Side-chain requirements for a minibinder against a bacterial transposase

The binder covers a largely helical surface of a bacterial transposase, where a hydrophobic patch of leucine, isoleucine and methionine side chains is bordered by polar and charged residues. All structures and binding effects described here are model predictions, and experiments might show something different.

The target sequence, possibly a single domain of the protein, is: MILPSKHLREDRALITIGAEVLQLLREPKTVSRLWSETKRRRDTATPITYDWFVLALDLLFAMGLIAFERGKVQKTRSAT

The starting minibinder, of 89 residues, is: VNLKESERLKKKYQRQMHDALDDFFDDLDEAKANGESDAVIERIKRKAKRKLRKIRDKAQKDYDAGKMSDSDMSLIDSLYELLVPIVNN

Structure prediction before any mutation:
């Protein structure tokens, strides 16, 4: 498990970003498009850095929820 | 759909799911510190999954009643999809 054993504000932010990325993956998308769409969802009061977005992708990959195929990110069949 | 009410419900269910995950990690940390058996660990995982499912089911009922937008319900579903494997891991 890559998540810390104690809850922190950063843990909630990372998980929320991961859920937002999953929501965007109704169809396969490039990393660049996912980043652009994720940024757009956030208001200026809670901006996301690219580093945080990449950590969220790493979380989703580690959980087996996404795969990278043919230059695009997509949900895996075994999600849930 | 009243968008303010939908946003309020989304935030409520998001908070409830994050709280359920925090409770899971607290229970897990305590069990490990006490040297509890694998059976206790599995019971903690089952408890957490039941909590997450109940929260998702409550959100679904509000969505079915027309209280939540498609987008807000979709986010709750996505959060559930992520949290279940985290708890199972």
């Amino acid at each position: 498990m890559i998540l810390p054993s104690k809850h922190l504000r950063e843990d909630r932010a990372l998980i929320t970003i991961g859920a937002e990325v999953l929501q965007l993956l109704r169809e396969p998308k490039t990393v660049s498009r996912l980043w652009s769409e994720t940024k757009r969802r956030r208001d200026t009061a809670t901006p996301i850095t690219y580093d945080w977005f990449v950590l969220a992708l790493d979380l989703l990959f580690a959980m087996g929820l996404i795969a990278f195929e043919r230059g695009k990110v997509q949900k895996t069949r075994s999600a849930t | 759909v009243n968008l303010k009410e939908s946003e309020r419900l989304k935030k409520k269910y998001q908070r409830q799911m994050h709280d359920a995950l925090d409770d899971f990690f607290d229970d897990l940390d305590e069990a490990k510190a006490n040297g509890e058996s694998d059976a206790v660990i599995e019971r903690i995982k089952r408890k957490a999954k039941r909590k997450l499912r109940k929260i998702r089911d409550k959100a679904q009922k509000d969505y079915d009643a027309g209280k939540m937008s498609d987008s807000d319900m979709s986010l709750i579903d996505s959060l559930y999809e992520l949290l279940v494997p985290i708890v199972n891991n």

The binder's third helix lays Leu75, Leu79, Leu82, Leu83, Pro85 and Ile86 across a surface that includes target Ile15, Ala19, Met63 and Leu65. Its first helix brings His18, Asp19 and Asp22 up to target Arg12. Each step introduces substitutions into the reference, meaning the best design so far, and is judged against it.

1. Changing serine 71 to aspartate and leucine 75 to phenylalanine is predicted to stabilize the complex. Asp71 keeps the backbone hydrogen bond with target Gln23, adds further hydrogen bonding to it, and forms a salt bridge with target Arg41. Phe75 lies against target Ala19 and Glu20, as the leucine does, but trades Gln23 for Thr16, which also gains a hydrogen bond from binder Gln14. Either the charge pairing or the broader ring could account for the gain. Both substitutions enter the reference.

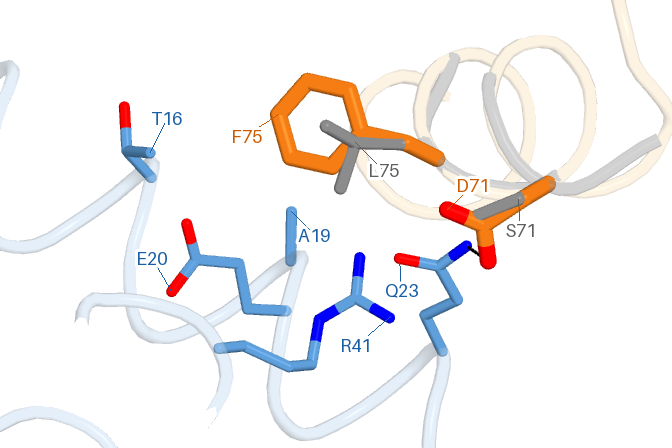
Serine 71 to aspartate and leucine 75 to phenylalanine, with old side chains in gray, new ones in orange, and target Thr16, Ala19, Glu20, Gln23 and Arg41 in blue. Each close-up shows one of several predicted models, with close polar atoms joined by dashes; the discussion ignores those that don't recur across predictions.

2. Aspartate 19 to glycine, with leucine 83 to lysine, is predicted to be severely damaging. Gly19 loses the salt bridge to target Arg12 and only grazes that residue. Lys83 still meets target Ile15, but carries a charge toward a nonpolar side chain. Both changes are plausible costs, as is glycine's tendency to loosen a helix.

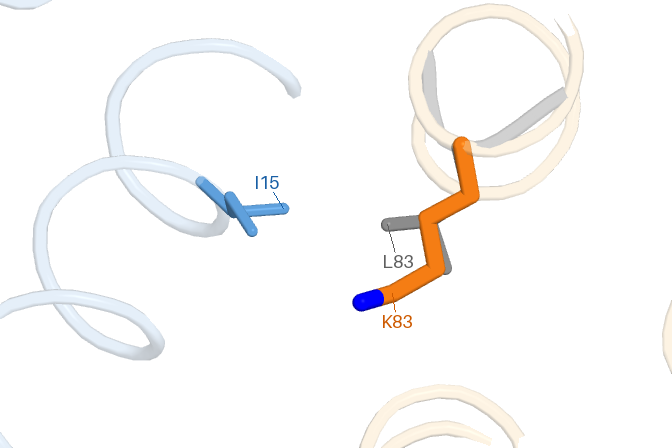
Leucine 83 to lysine, beside target Ile15.

3. Together, histidine 18 to glutamate and isoleucine 86 to glutamine are predicted to destabilize the complex greatly. Glu18 gains a salt bridge to target Arg12 but gives up the histidine's contact with Ile15 and hydrogen bond to Thr16. Gln86 keeps target Met63 while also leaving Ile15, and binder Pro85 loses its packing. The new charge pair apparently cannot repay the lost nonpolar contact.

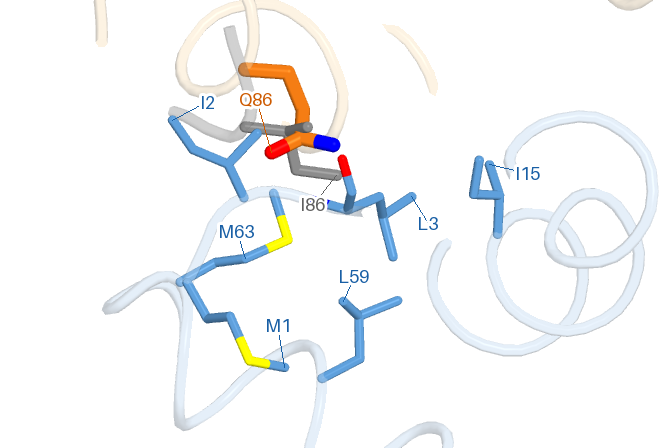
Isoleucine 86 to glutamine, with target Ile15, Leu59, Met63 and the target's amino terminus.

4. The pairing of aspartate 22 to leucine with serine 78 to alanine is predicted to be highly damaging. Leu22 rests on target Arg9, abandoning the aspartate's salt bridge to Arg12 and contact with Leu8, and binder Arg15 now lies close to the like charge of target Arg12. Binder Ala78 preserves the serine's contacts with target Ala19 and Gln23. Disturbed charge balance is a likely explanation, although neither substitution is tested alone.

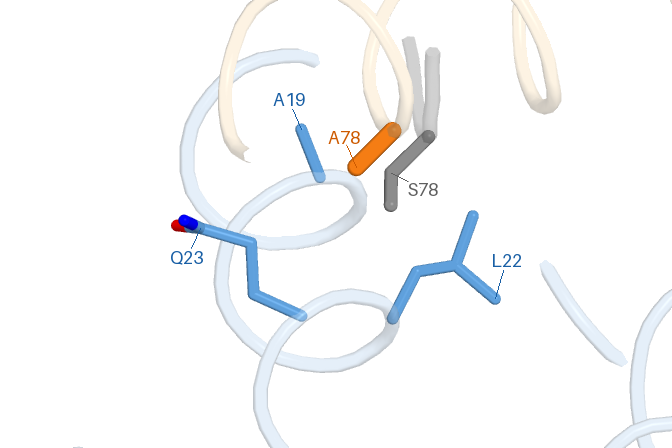
Binder serine 78 to alanine, facing target Ala19, Leu22 and Gln23.

5. Glutamate 81 to isoleucine, with proline 85 to alanine, is predicted to be advantageous. Position 81 exchanges a salt bridge to target Lys75 for packing against target Leu22, Leu65 and Ala79, extending the hydrophobic interface. Ala85 touches target Met63 and Leu65 just as the proline does, but restores a backbone amide hydrogen and may therefore favor a regular helix. The contributions cannot be separated, and both substitutions are carried forward in the new reference.

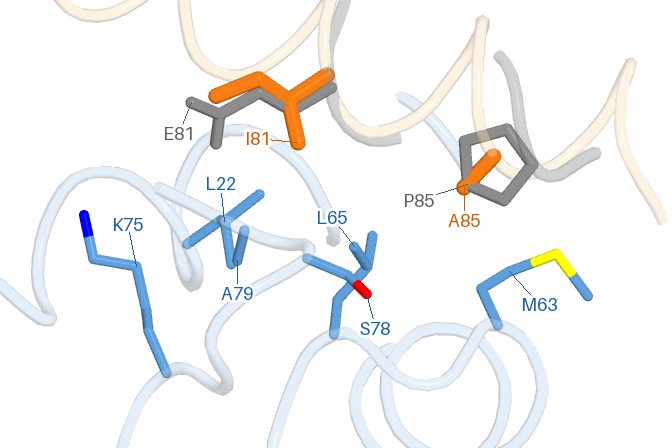
Glutamate 81 to isoleucine and proline 85 to alanine, with target Leu22, Met63, Leu65, Lys75 and Ala79.

6. Changing phenylalanine 75 to threonine and isoleucine 86 to phenylalanine is predicted to destabilize the complex markedly. Thr75 hydrogen-bonds to target Gln23 but no longer covers Thr16, Ala19 and Glu20. Phe86 retains target Ile15 and Met63 and adds Leu59, while binder Ile81 parts from target Leu65. Lost coverage at position 75, awkward bulk at 86, or both may be responsible.

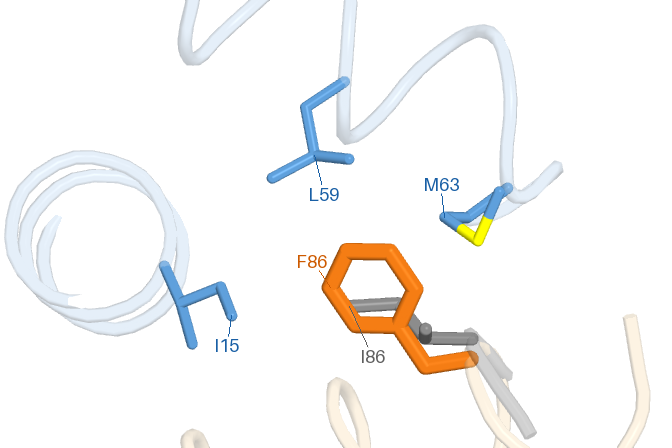
Isoleucine 86 to phenylalanine, among target Ile15, Leu59 and Met63.

7. For histidine 18 to glutamine with leucine 82 to aspartate, the prediction is severe damage. In the reference, His18 touches target Arg12 and Ile15, and Leu82 nestles among target Ile15, Gly18, Leu59, Leu60 and Leu65. The variant cannot be placed reliably on the target, so its contacts are unknown, but burying a carboxylate in that nonpolar pocket would probably be costly.

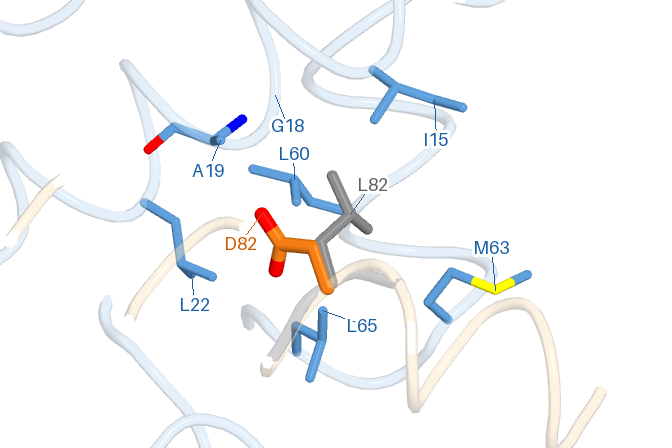
Leucine 82 to aspartate, with the variant laid onto the reference pose near target Ile15, Gly18, Leu60 and Leu65.

8. Leucine 82 to arginine and isoleucine 86 to leucine are together predicted to be strongly destabilizing. Again no dependable binding arrangement emerges. Leucine preserves the hydrophobic character that Ile86 presents to target Ile15 and Met63, so suspicion falls more naturally on the long, charged arginine, which seems ill suited to the pocket that Leu82 fills.

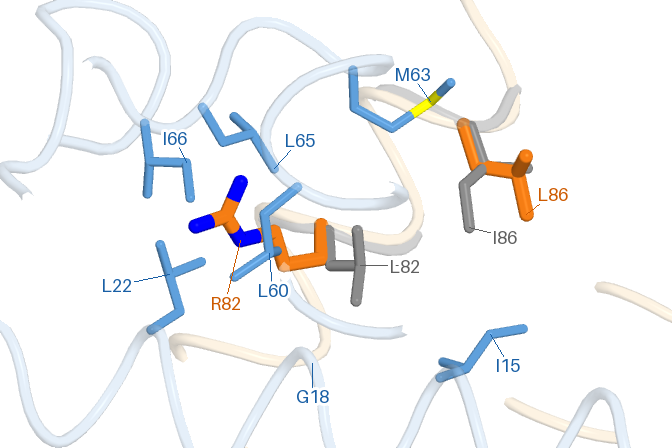
Leucine 82 to arginine and isoleucine 86 to leucine, overlaid on the reference pose beside target Ile15, Leu60, Met63 and Leu65.

9. Combining phenylalanine 25 to aspartate with alanine 85 to glutamine is predicted to be very damaging. The binder shifts on the target. Position 25, without a lasting contact in the reference, now forms a salt bridge with target Lys75, while position 85 leaves target Met63 and Leu65 to hydrogen-bond with Thr16. These polar contacts belong to a different placement, which appears to be a poor exchange for the original packing.

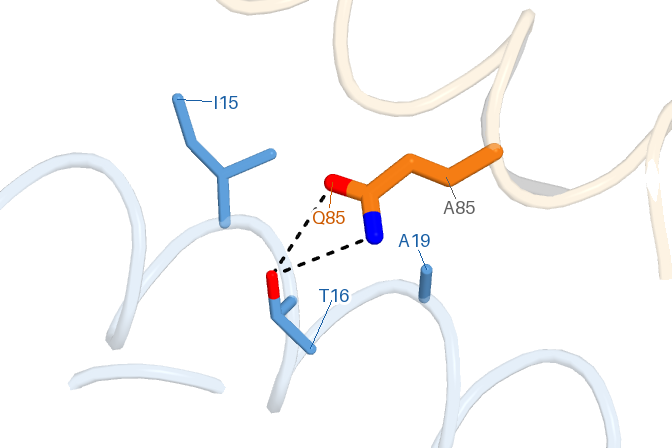
Alanine 85 to glutamine, with the old binder laid onto the new pose near target Ile15, Thr16 and Ala19.

10. Arginine 15 to lysine, with phenylalanine 75 to tyrosine, is predicted to be tolerated, with about the same stability. Binder Arg15 only brushes target Arg12, and the lysine has no persistent partner. Tyr75 keeps an aromatic ring on target Ala19 and Glu20, though it misses Thr16. These conservative changes seem to preserve what matters, and the reference stands.

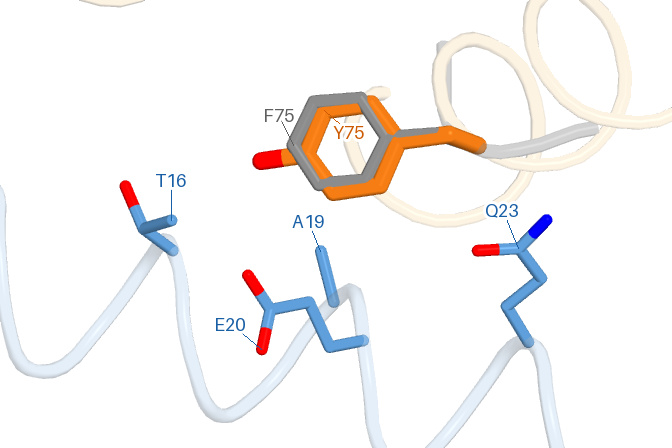
Phenylalanine 75 to tyrosine, over target Thr16, Ala19, Glu20 and Gln23.

11. With leucine 82 to asparagine and asparagine 89 to glycine, a large destabilization is predicted. Asn82 hydrogen-bonds to the backbone of target Ile15 but loses the leucine's packing throughout the pocket. Gly89, at the binder's tail, lets go of target Met63. Asparagine is close to leucine in size, which suggests that the pocket needs hydrophobicity as well as fit, although the tail may share the cost.

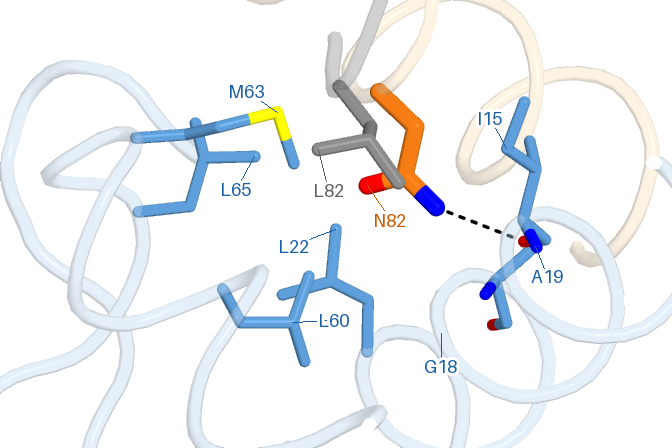
Leucine 82 to asparagine, among target Ile15, Gly18, Leu60 and Leu65.

12. Changing isoleucine 81 to leucine and leucine 82 to proline is predicted to be severely damaging. Leu81 keeps target Ala79 but loses Leu22 and Leu65. Pro82 touches target Leu22, Met63 and Leu65 without reaching Ile15, Gly18, Leu59 or Leu60. Binder Ala85 and Asn89 also lose contacts, as might be expected if proline distorts the end of the helix.

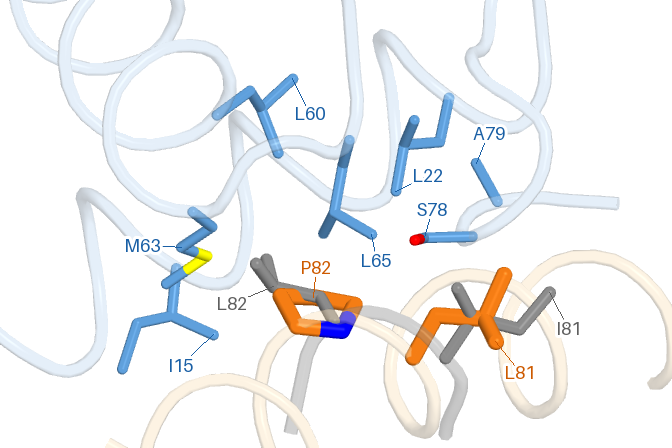
Isoleucine 81 to leucine and leucine 82 to proline, with target Ile15, Leu22, Met63, Leu65 and Ala79.

13. Leucine 83 to tyrosine, alongside asparagine 89 to glutamate, is predicted to destabilize the complex. Each position keeps its target partner, Ile15 and Met63 respectively, so the direct contacts do not explain the result. The cost may be indirect: binder His18 leaves target Ile15 and hydrogen-bonds to target Arg12, which loses its salt bridge with binder Asp19.

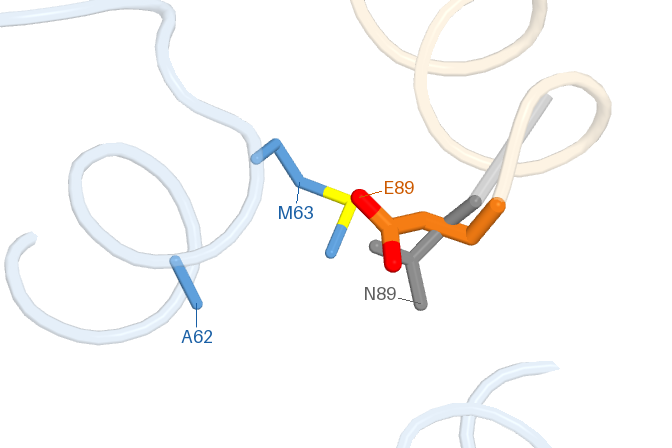
Asparagine 89 to glutamate, next to target Ala62 and Met63.

14. The combination of phenylalanine 75 to aspartate and leucine 83 to methionine is predicted to be damaging. Met83 maintains contact with target Ile15. Asp75 forms a salt bridge with target Arg41 but vacates Thr16, Ala19 and Glu20, and binder Gln14 and Asp71 lose their hydrogen bonds to the target. Binder Lys10 also approaches target Arg41, so repulsion may add to the cost of the lost packing.

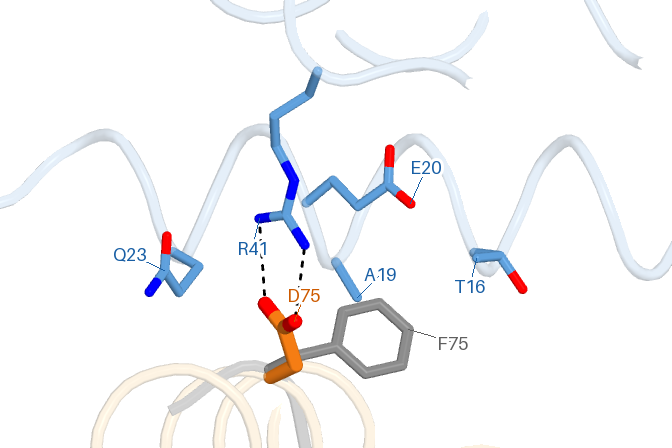
Phenylalanine 75 to aspartate, with target Thr16, Ala19, Glu20, Gln23 and Arg41.

15. Histidine 18 to aspartate and serine 74 to tyrosine are jointly predicted to destabilize the complex. Asp18 makes a backbone hydrogen bond with target Arg12 in place of the histidine's packing on Arg12 and Ile15, and position 74 moves from target Gln23 to Arg26. The first helix gains contacts with target Arg9 and Arg12, but these apparently fail to offset the losses, which include binder Asp19's salt bridge and binder Ile81's contact with target Leu22.

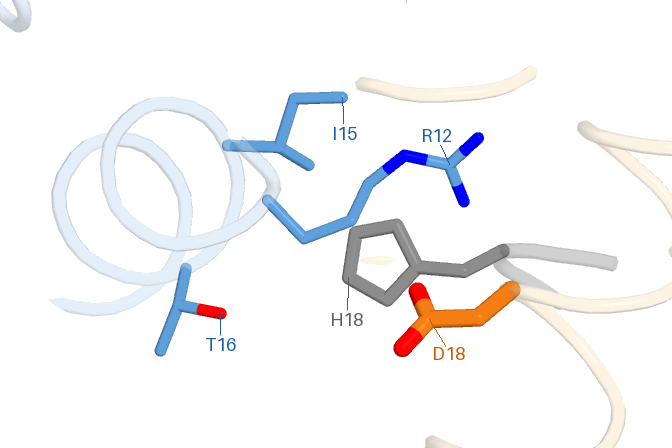
Histidine 18 to aspartate, near target Arg12, Ile15 and Thr16.

16. When histidine 18 to aspartate accompanies isoleucine 86 to tryptophan, the result is predicted to be damaging. Trp86 retains target Ile15 and Met63 and extends to Pro4. Asp18 loses target Ile15 and forms a salt bridge with target Arg12, while that of binder Asp19 disappears. The added acid may simply displace an existing partner, and the larger ring's extra reach does not rescue the pair.

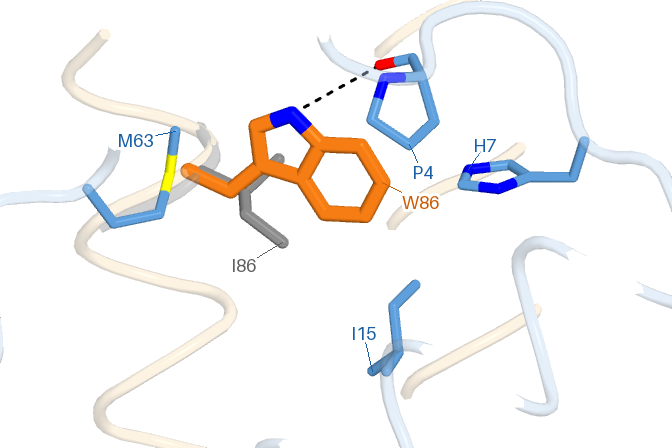
Isoleucine 86 to tryptophan, among target Pro4, His7, Ile15 and Met63.

17. Aspartate 19 to methionine, with leucine 82 to asparagine, is predicted to destabilize the complex greatly. The binder's position is too uncertain for new contacts to be assigned. Methionine cannot reproduce the salt bridge to target Arg12, and asparagine is a polar replacement in the hydrophobic pocket, so both contacting helices probably lose their hold.

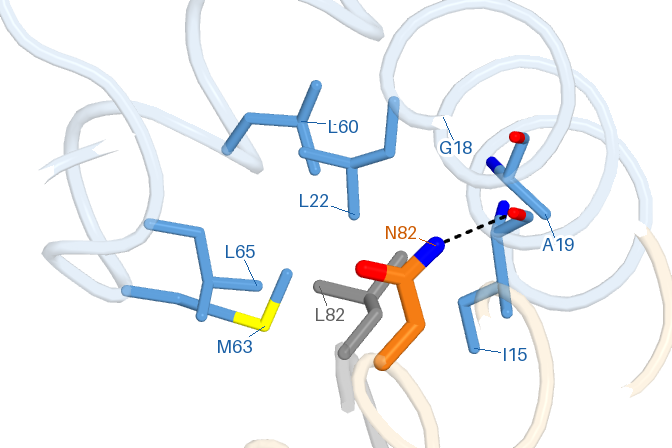
Leucine 82 to asparagine, shown with target Ile15, Gly18, Leu60 and Leu65.

18. Changing glutamate 30 to lysine and phenylalanine 75 to leucine is predicted to be tolerated, with essentially no change, and the reference is retained. Neither residue at position 30 makes sustained contact with the target. Leu75 covers target Ala19, Glu20 and Gln23, while the ring's contact with target Thr16 and binder Gln14's hydrogen bond are lost. That the original leucine serves about as well hints, without proving it, that Asp71 matters more than Phe75 in step 1.

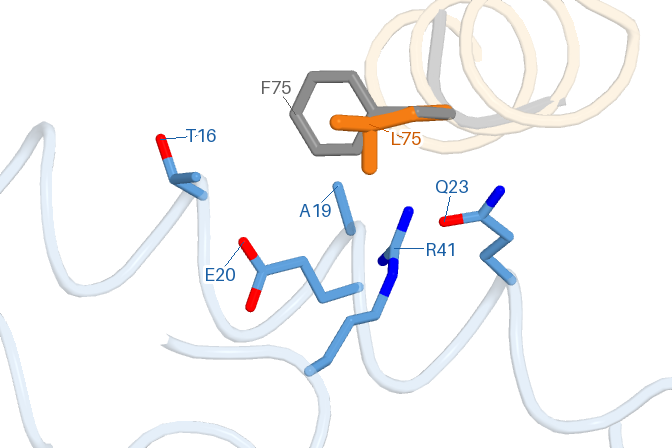
Phenylalanine 75 to leucine, with target Thr16, Ala19, Glu20, Gln23 and Arg41.

The best design overall is the reference established in step 5, carrying serine 71 to aspartate, leucine 75 to phenylalanine, glutamate 81 to isoleucine and proline 85 to alanine. It is predicted to form a far more stable complex than the starting design, and its interface is modelled with confidence.

Its sequence is: VNLKESERLKKKYQRQMHDALDDFFDDLDEAKANGESDAVIERIKRKAKRKLRKIRDKAQKDYDAGKMSDDDMSFIDSLYILLVAIVNN

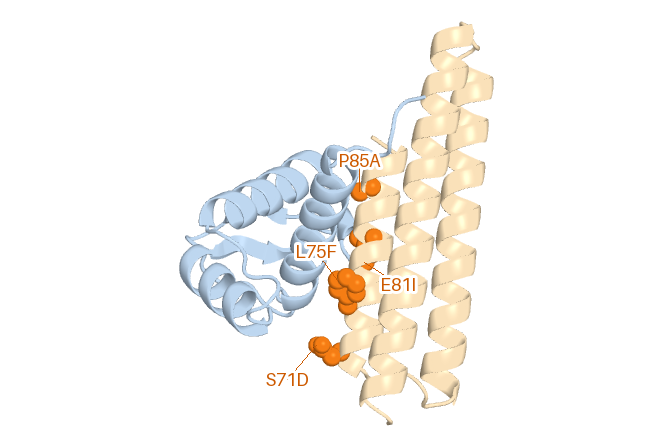
The whole final complex, with the target in pale blue, the binder in pale orange, and side chains that differ from the start as orange spheres.

The predictions favor a binder with a continuous hydrophobic face on its third helix, although the paired substitutions make each positional preference an inference. At the center is Leu82, in the pocket formed by target Ile15, Gly18, Leu59, Leu60 and Leu65; every variant with a charged residue, asparagine or proline there is predicted to be far less stable. Around it, the favored side chains are aliphatic: isoleucine at 81 and 86, leucine at 83 and a small alanine at 85. Position 75 accepts phenylalanine, tyrosine or leucine, each able to cover target Ala19 and Glu20.

At the margins, the predictions favor acids facing the target's arginines, with binder Asp19 and Asp22 at target Arg12 and binder Asp71 at target Arg41 and Gln23. They also favor keeping binder His18 against target Arg12 and Ile15. They argue against removing the acids at 19 and 22, adding another at 18, placing short polar residues at 75, or introducing polar or large aromatic side chains at 83 and 86. Across these steps, variants that gain a salt bridge or hydrogen bond while giving up nonpolar coverage are consistently predicted to bind less well.